# Minibinder design against a Streptomycetaceae Knr4/Smi1-like domain-containing protein

Target sequence: MTYTHDQRPTEATLDFLRSAFPPEWRESALGPEAVAEWERENGVVLPEPYRTFVAEISNGSGLGPAGDGGLQPLGRLPDTWPDLGSRQPGEPFPLEAAWPWEDDEGVDAEDPRIDAAFTKGSVVLGSEDGQSFWLLLTSGPRRGEVWMIADVGAIPVPGDDAWGFEEWVRRWHTGNDWWD

Starting binder: MSYEERRRELVSKLKVLLLFIESLLLEYGEYLKEKGEMSPEEARELRDSIIDNLIKAIKGAIKTAEKIREVDEAAQ

Co-folded model of the target and the binder:
Amino acid sequence: MTYTHDQRPTEATLDFLRSAFPPEWRESALGPEAVAEWERENGVVLPEPYRTFVAEISNGSGLGPAGDGGLQPLGRLPDTWPDLGSRQPGEPFPLEAAWPWEDDEGVDAEDPRIDAAFTKGSVVLGSEDGQSFWLLLTSGPRRGEVWMIADVGAIPVPGDDAWGFEEWVRRWHTGNDWWD
Amino acid sequence: MSYEERRRELVSKLKVLLLFIESLLLEYGEYLKEKGEMSPEEARELRDSIIDNLIKAIKGAIKTAEKIREVDEAAQ
């Protein structure tokens, strides 16, 4: 029941992920050495099961829960990602709760937490529609969760439990949609 | 920007705001279950934070819906 993002996934989880991304839709997996090098360069340990997914199953895909263009390869950004400079996955993601900052009258548009929410403590999983993006949190108190970020704000995926990469994929794979 | 592009952007924005509202309602439900296990001051602070953000998301959704009408009317 309690999920940890620091242990190799169960074989049941890996079998599910393989079924969700059939071989013809997979890109080459990175392999464990390339993942470890990426982690060292970025000062993070990727949360499971995403770490093993990109190491052993697929690095990116034309399928997946992200609506526009599927899953990005590790460290790659969607074409529509805003030009915000360098990303810092090893610095803590700044939020612990949903924040609709655009409609927060007490907030300066240049509040540093907004820029940090885009650039720190995550990798980008993909774009939903070119204007909203799915994040996997890599650093900070909610590491391992999937969030959505857009110009209106940032929000964890709704649910009773903290939703990570497997739950995010499973919801898509079983035909549930957040908006349709 | 074309009418179709503008409309799609506004509908996408509205969809994100609906996700905010859903998430905040779930947080409010958890607050109700757990408030008796925290101090009155902690409970008030958590409630106010959740409700303040819920109000912000709802106001954003109303503004976005009004913009959709404006775009539709300008296209006629």

All structures and binding effects here are model predictions, and experiments might show something different.

1. Replacing E with Q at binder position 9 and K with W at position 63 is predicted to be deleterious. In the starting design, E9 on helix 1 rests against target Q131, and K63 on helix 2 forms a salt bridge with target D103. Tryptophan cannot make that bridge, but the variant has no reliable modelled placement, so neither replacement can be singled out. The starting design remains the running best.

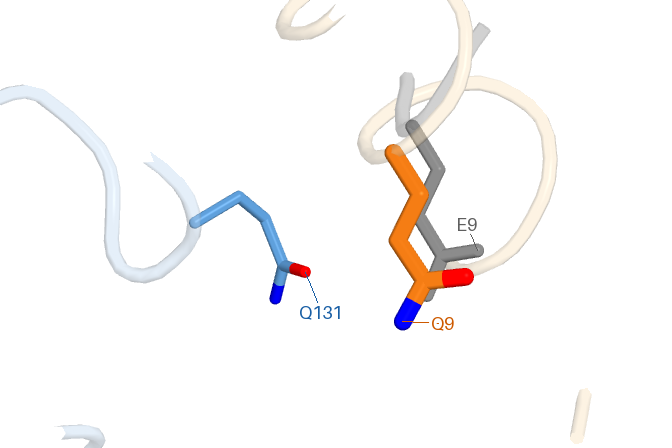
E to Q at binder position 9 beside target Q131, with the old side chain gray, the new one orange and target residues blue. Dashes in these pictures mark polar contacts in a single prediction; some don't hold up in repeat predictions, and the text doesn't count them.

2. With E to K at position 22, predicted binding is essentially unchanged. The lysine keeps the contact with target P158 and adds hydrogen bonds to the backbone of target W178 and W179. These bring no clear benefit, and the replacement is not kept.

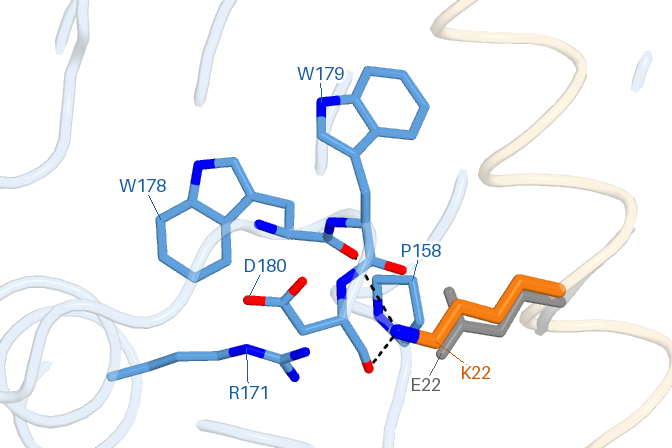
E to K at position 22, with target P158, R171, W178 and W179.

3. A variant with L to I at position 19 and E to Y at position 22 ranks lower and is dropped. Binder L19 sits in a hydrophobic patch of target M148, I155, P158, W178 and W179, while binder E22 meets P158. Isoleucine branches closer to the backbone and may fit the patch poorly, or the tyrosine may be too bulky. The modelled complex is too uncertain to tell.

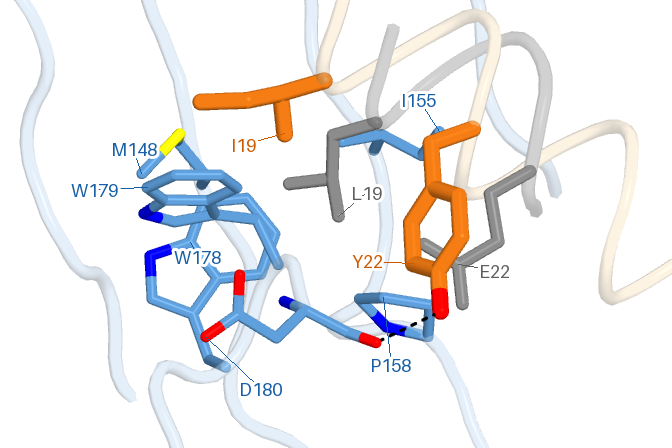
L to I at position 19 and E to Y at position 22, near target M148, I155, P158, W178 and W179.

4. Predicted affinity falls with F to W at position 20. Binder F20 lies against target A98, W99, P100, G153, A154 and I155. The larger indole may not fit between these segments, though the variant gives no dependable arrangement to inspect. The phenylalanine stays.

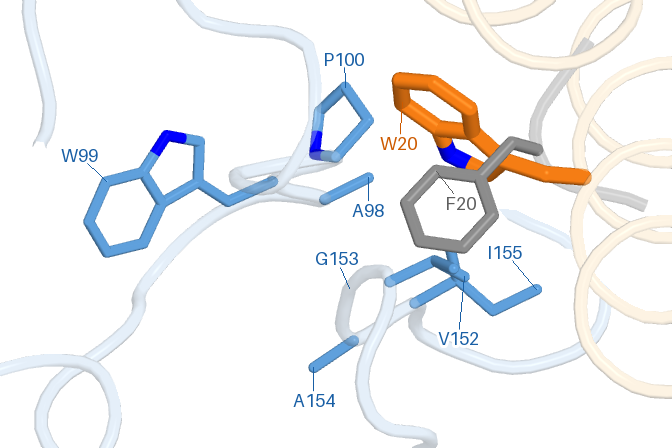
F to W at position 20, among target A98, W99, P100 and V152 to I155.

5. E to D at position 9 is predicted to be neutral. The shorter acid still touches target Q131 and now hydrogen-bonds to it, while binder N53 gains a hydrogen bond to the backbone of target A98. The extra bonds make little difference, and the running best is unchanged.

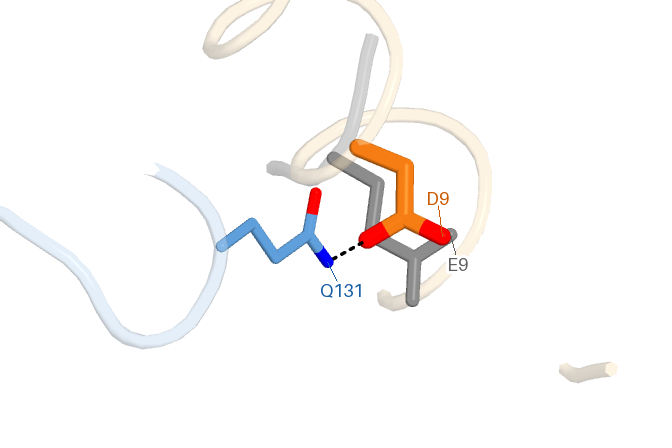
E to D at position 9, next to target Q131.

6. Combining F to L at position 20 with G to M at position 60 reduces predicted binding. Leucine offers less surface than the ring it replaces, and methionine adds bulk where binder G60 only grazes target D103. The model cannot place this variant with confidence, so the cause is unresolved and the pair is discarded.

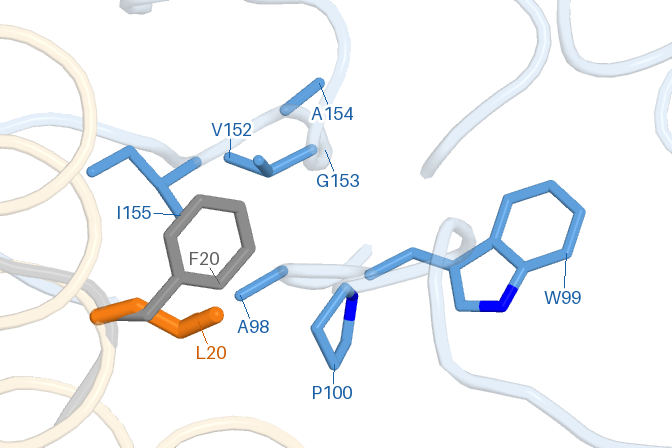
F to L at position 20, with target A98, W99, P100 and V152 to I155.

7. E to K at position 9 together with L to Y at position 26 is predicted to be beneficial. Binder K9 touches target Q131 as the glutamate did. Binder L26 lay against target P158 and G159, whereas Y26 lies along G159 and D160 and hydrogen-bonds to their backbone. Tyrosine plausibly suits this loop by offering both a flat surface and a polar tip, and lysine may suit the acidic target, but their effects are not separated. This variant becomes the running best.

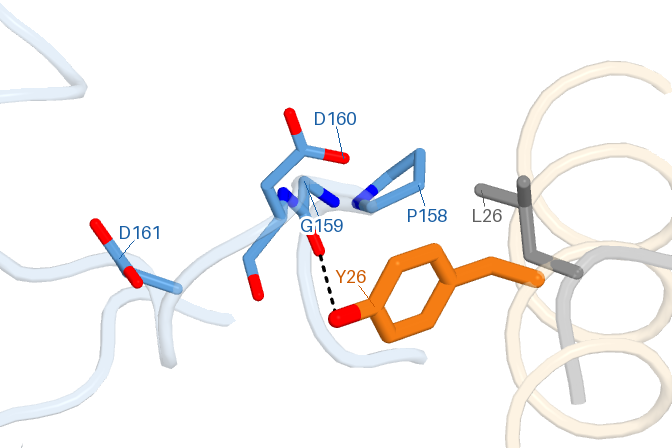
L to Y at position 26, beside the target loop from P158 to D161.

8. Predicted affinity rises with L to Y at position 17. The leucine scarcely reached target D103 and V152, while the tyrosine rests on both and hydrogen-bonds to D103. Its longer reach and hydroxyl apparently outweigh the contacts lost between binder L19 and target W179 and between binder S23 and target I155. Y17 is carried forward.

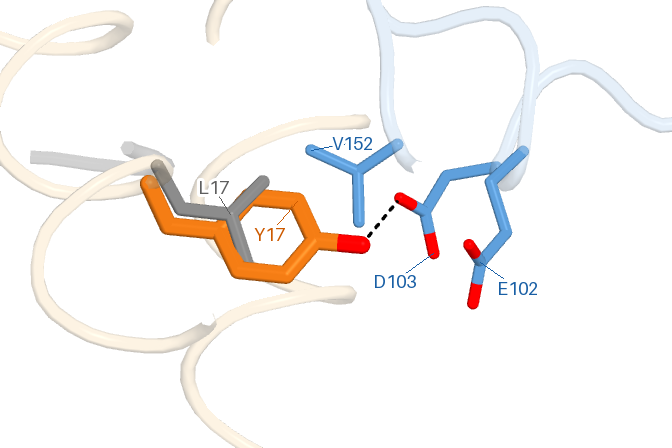
L to Y at position 17, with target E102, D103 and V152.

9. With V to A at position 16 and S to A at position 23, predicted binding is sharply reduced. Binder V16 nestled against target M148, A150 and V152, and binder S23 touched target P158 and hydrogen-bonded to the backbone of P156. Both alanines make only faint contact. Binder L19 gains target W178, but binder S12 and K15 lose hydrogen bonds to target Q131 and W179, respectively. Trimming both sites at once may loosen helix 1, and the variant is set aside.

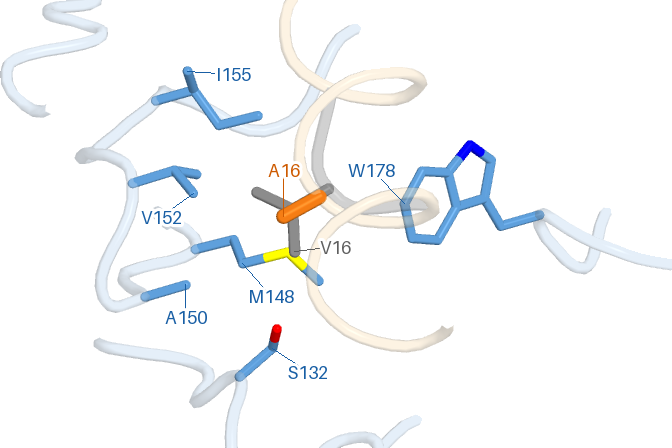
V to A at position 16, with target S132, M148, A150, V152, I155 and W178.

10. The variant with K to E at position 13 and F to L at position 20 ranks higher and takes over as the running best. Binder E13 still touches target V152, but gives up the salt bridge to target E102 and sits near the like-charged D151. Binder L20 keeps only target P100 and I155 from the phenylalanine's contacts. Elsewhere, binder K9 gains a salt bridge to target D151 and binder A57 meets P100, while binder S12, E22 and S23 lose interactions with target Q131, R171 and P158, respectively. The local contacts do not explain the gain, which may come from a subtle reseating of the binder. Leucine is evidently acceptable at position 20 here, which casts suspicion on M60 in variant 6.

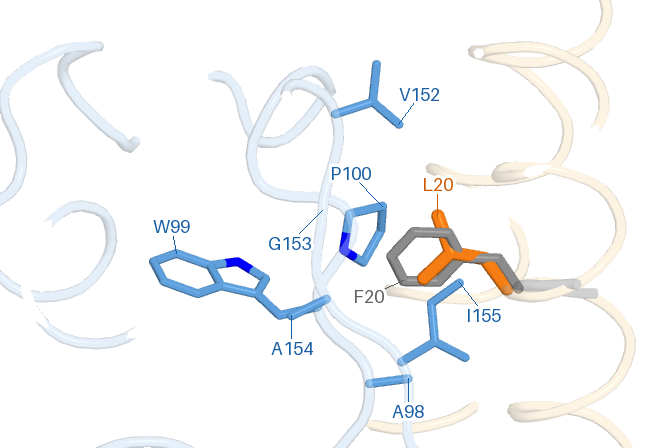
F to L at position 20, shown against target A98, W99, P100 and V152 to I155.

11. L to Y at position 19 with S to A at position 23 leaves predicted binding about the same. Binder Y19 keeps target M148, I155 and W179 and adds W178. Binder A23 loses the hydrogen bond to target P156, and binder K15 loses its hold on W179. The patch seems to accommodate an aromatic ring, although gains and losses could be cancelling. Neither replacement is kept.

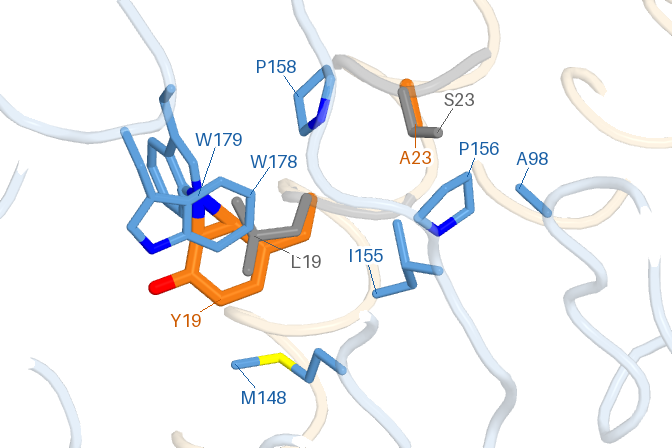
L to Y at position 19 and S to A at position 23, with target M148, I155, P156, P158, W178 and W179.

12. A to V at position 57 is predicted to be strongly deleterious. Binder A57 on helix 2 sits against target P100, but valine finds no stable contact and the binder shifts. Binder L24, N53 and K56 come away from target A98, P100 and D103, respectively. There is probably too little room for a branched side chain, and the alanine stays.

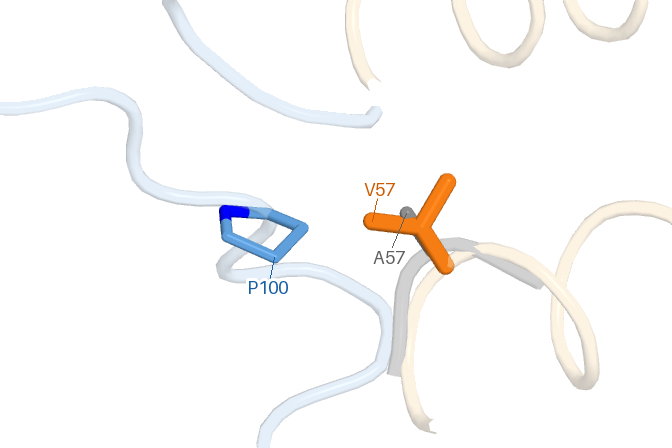
A to V at position 57, facing target P100.

13. Predicted affinity holds roughly steady with L to M at position 18. The leucine leans on target W179, whereas methionine only brushes it, suggesting that this contact contributes little. L18 is retained.

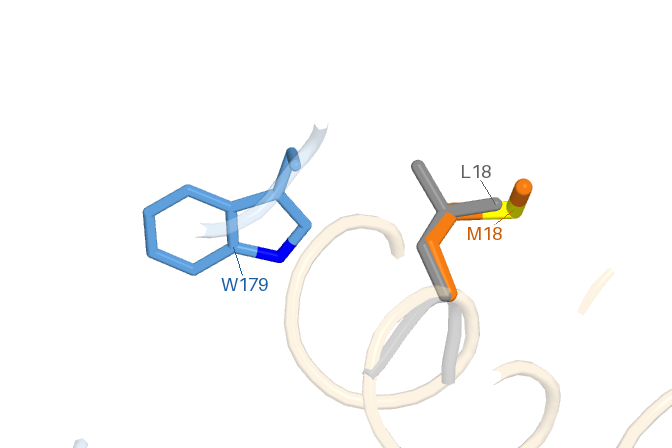
L to M at position 18, beside target W179.

14. Predicted affinity falls steeply with E in place of L at position 19. The leucine contacts target M148, I155 and W179, and burying a carboxylate among these nonpolar groups is likely to be costly. No trustworthy modelled complex emerges, and the running best stands.

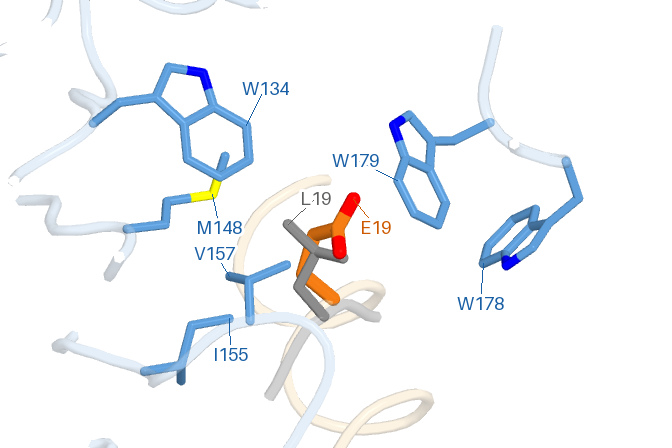
L to E at position 19, among target W134, M148, I155, W178 and W179.

15. V to A at position 16, this time alone, improves predicted binding and is kept. The valine rested on target A150 and V152, while alanine lightly touches these along with S132, M148, I155 and W179. Binder L19 gains target W134, so the smaller residue may let helix 1 settle more favorably. The contrast with variant 9 could reflect the retained S23, the replacements since adopted at positions 13 and 20, or both.

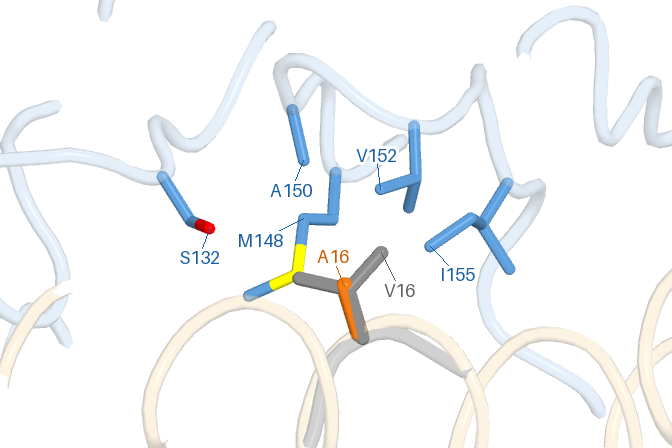
V to A at position 16, surrounded by target S132, M148, A150, V152 and I155.

Variant 15 is the best design overall. It ranks far higher than the start, has a confidently predicted interface, and carries the new residues K9, E13, A16, Y17, L20 and Y26.

Final binder: MSYEERRRKLVSELKAYLLLIESLLYEYGEYLKEKGEMSPEEARELRDSIIDNLIKAIKGAIKTAEKIREVDEAAQ

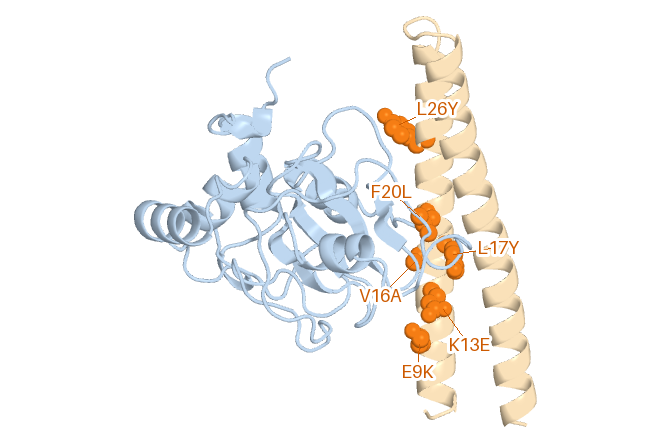
The final complex, with the target pale blue, the binder pale orange and side chains that differ from the start as orange spheres.

For this target, the predictions favor a hydrophobic center on binder helix 1: leucine at position 19 against target W134, M148 and I155, leucine at 20 against target P100 and I155, and, in this setting, a small alanine at 16. Around it they favor side chains that can hydrogen-bond, with tyrosine at 17 for target D103, tyrosine at 26 for the target G159 and D160 backbone, and serine at 23 for the target P156 backbone. Binder K9 and K56 pair with target D151 and D104, and binder S12 and K15 hydrogen-bond near target D129 and to W179, respectively. The support for K9, E13, L20 and Y26 comes only from paired replacements. Position 57 is best kept small against target P100, while 18 and 22 allow some variation. The predictions disfavor an acid at 19, tryptophan at 20, valine at 57 and, at least while F20 and K13 are present, alanine at both 16 and 23.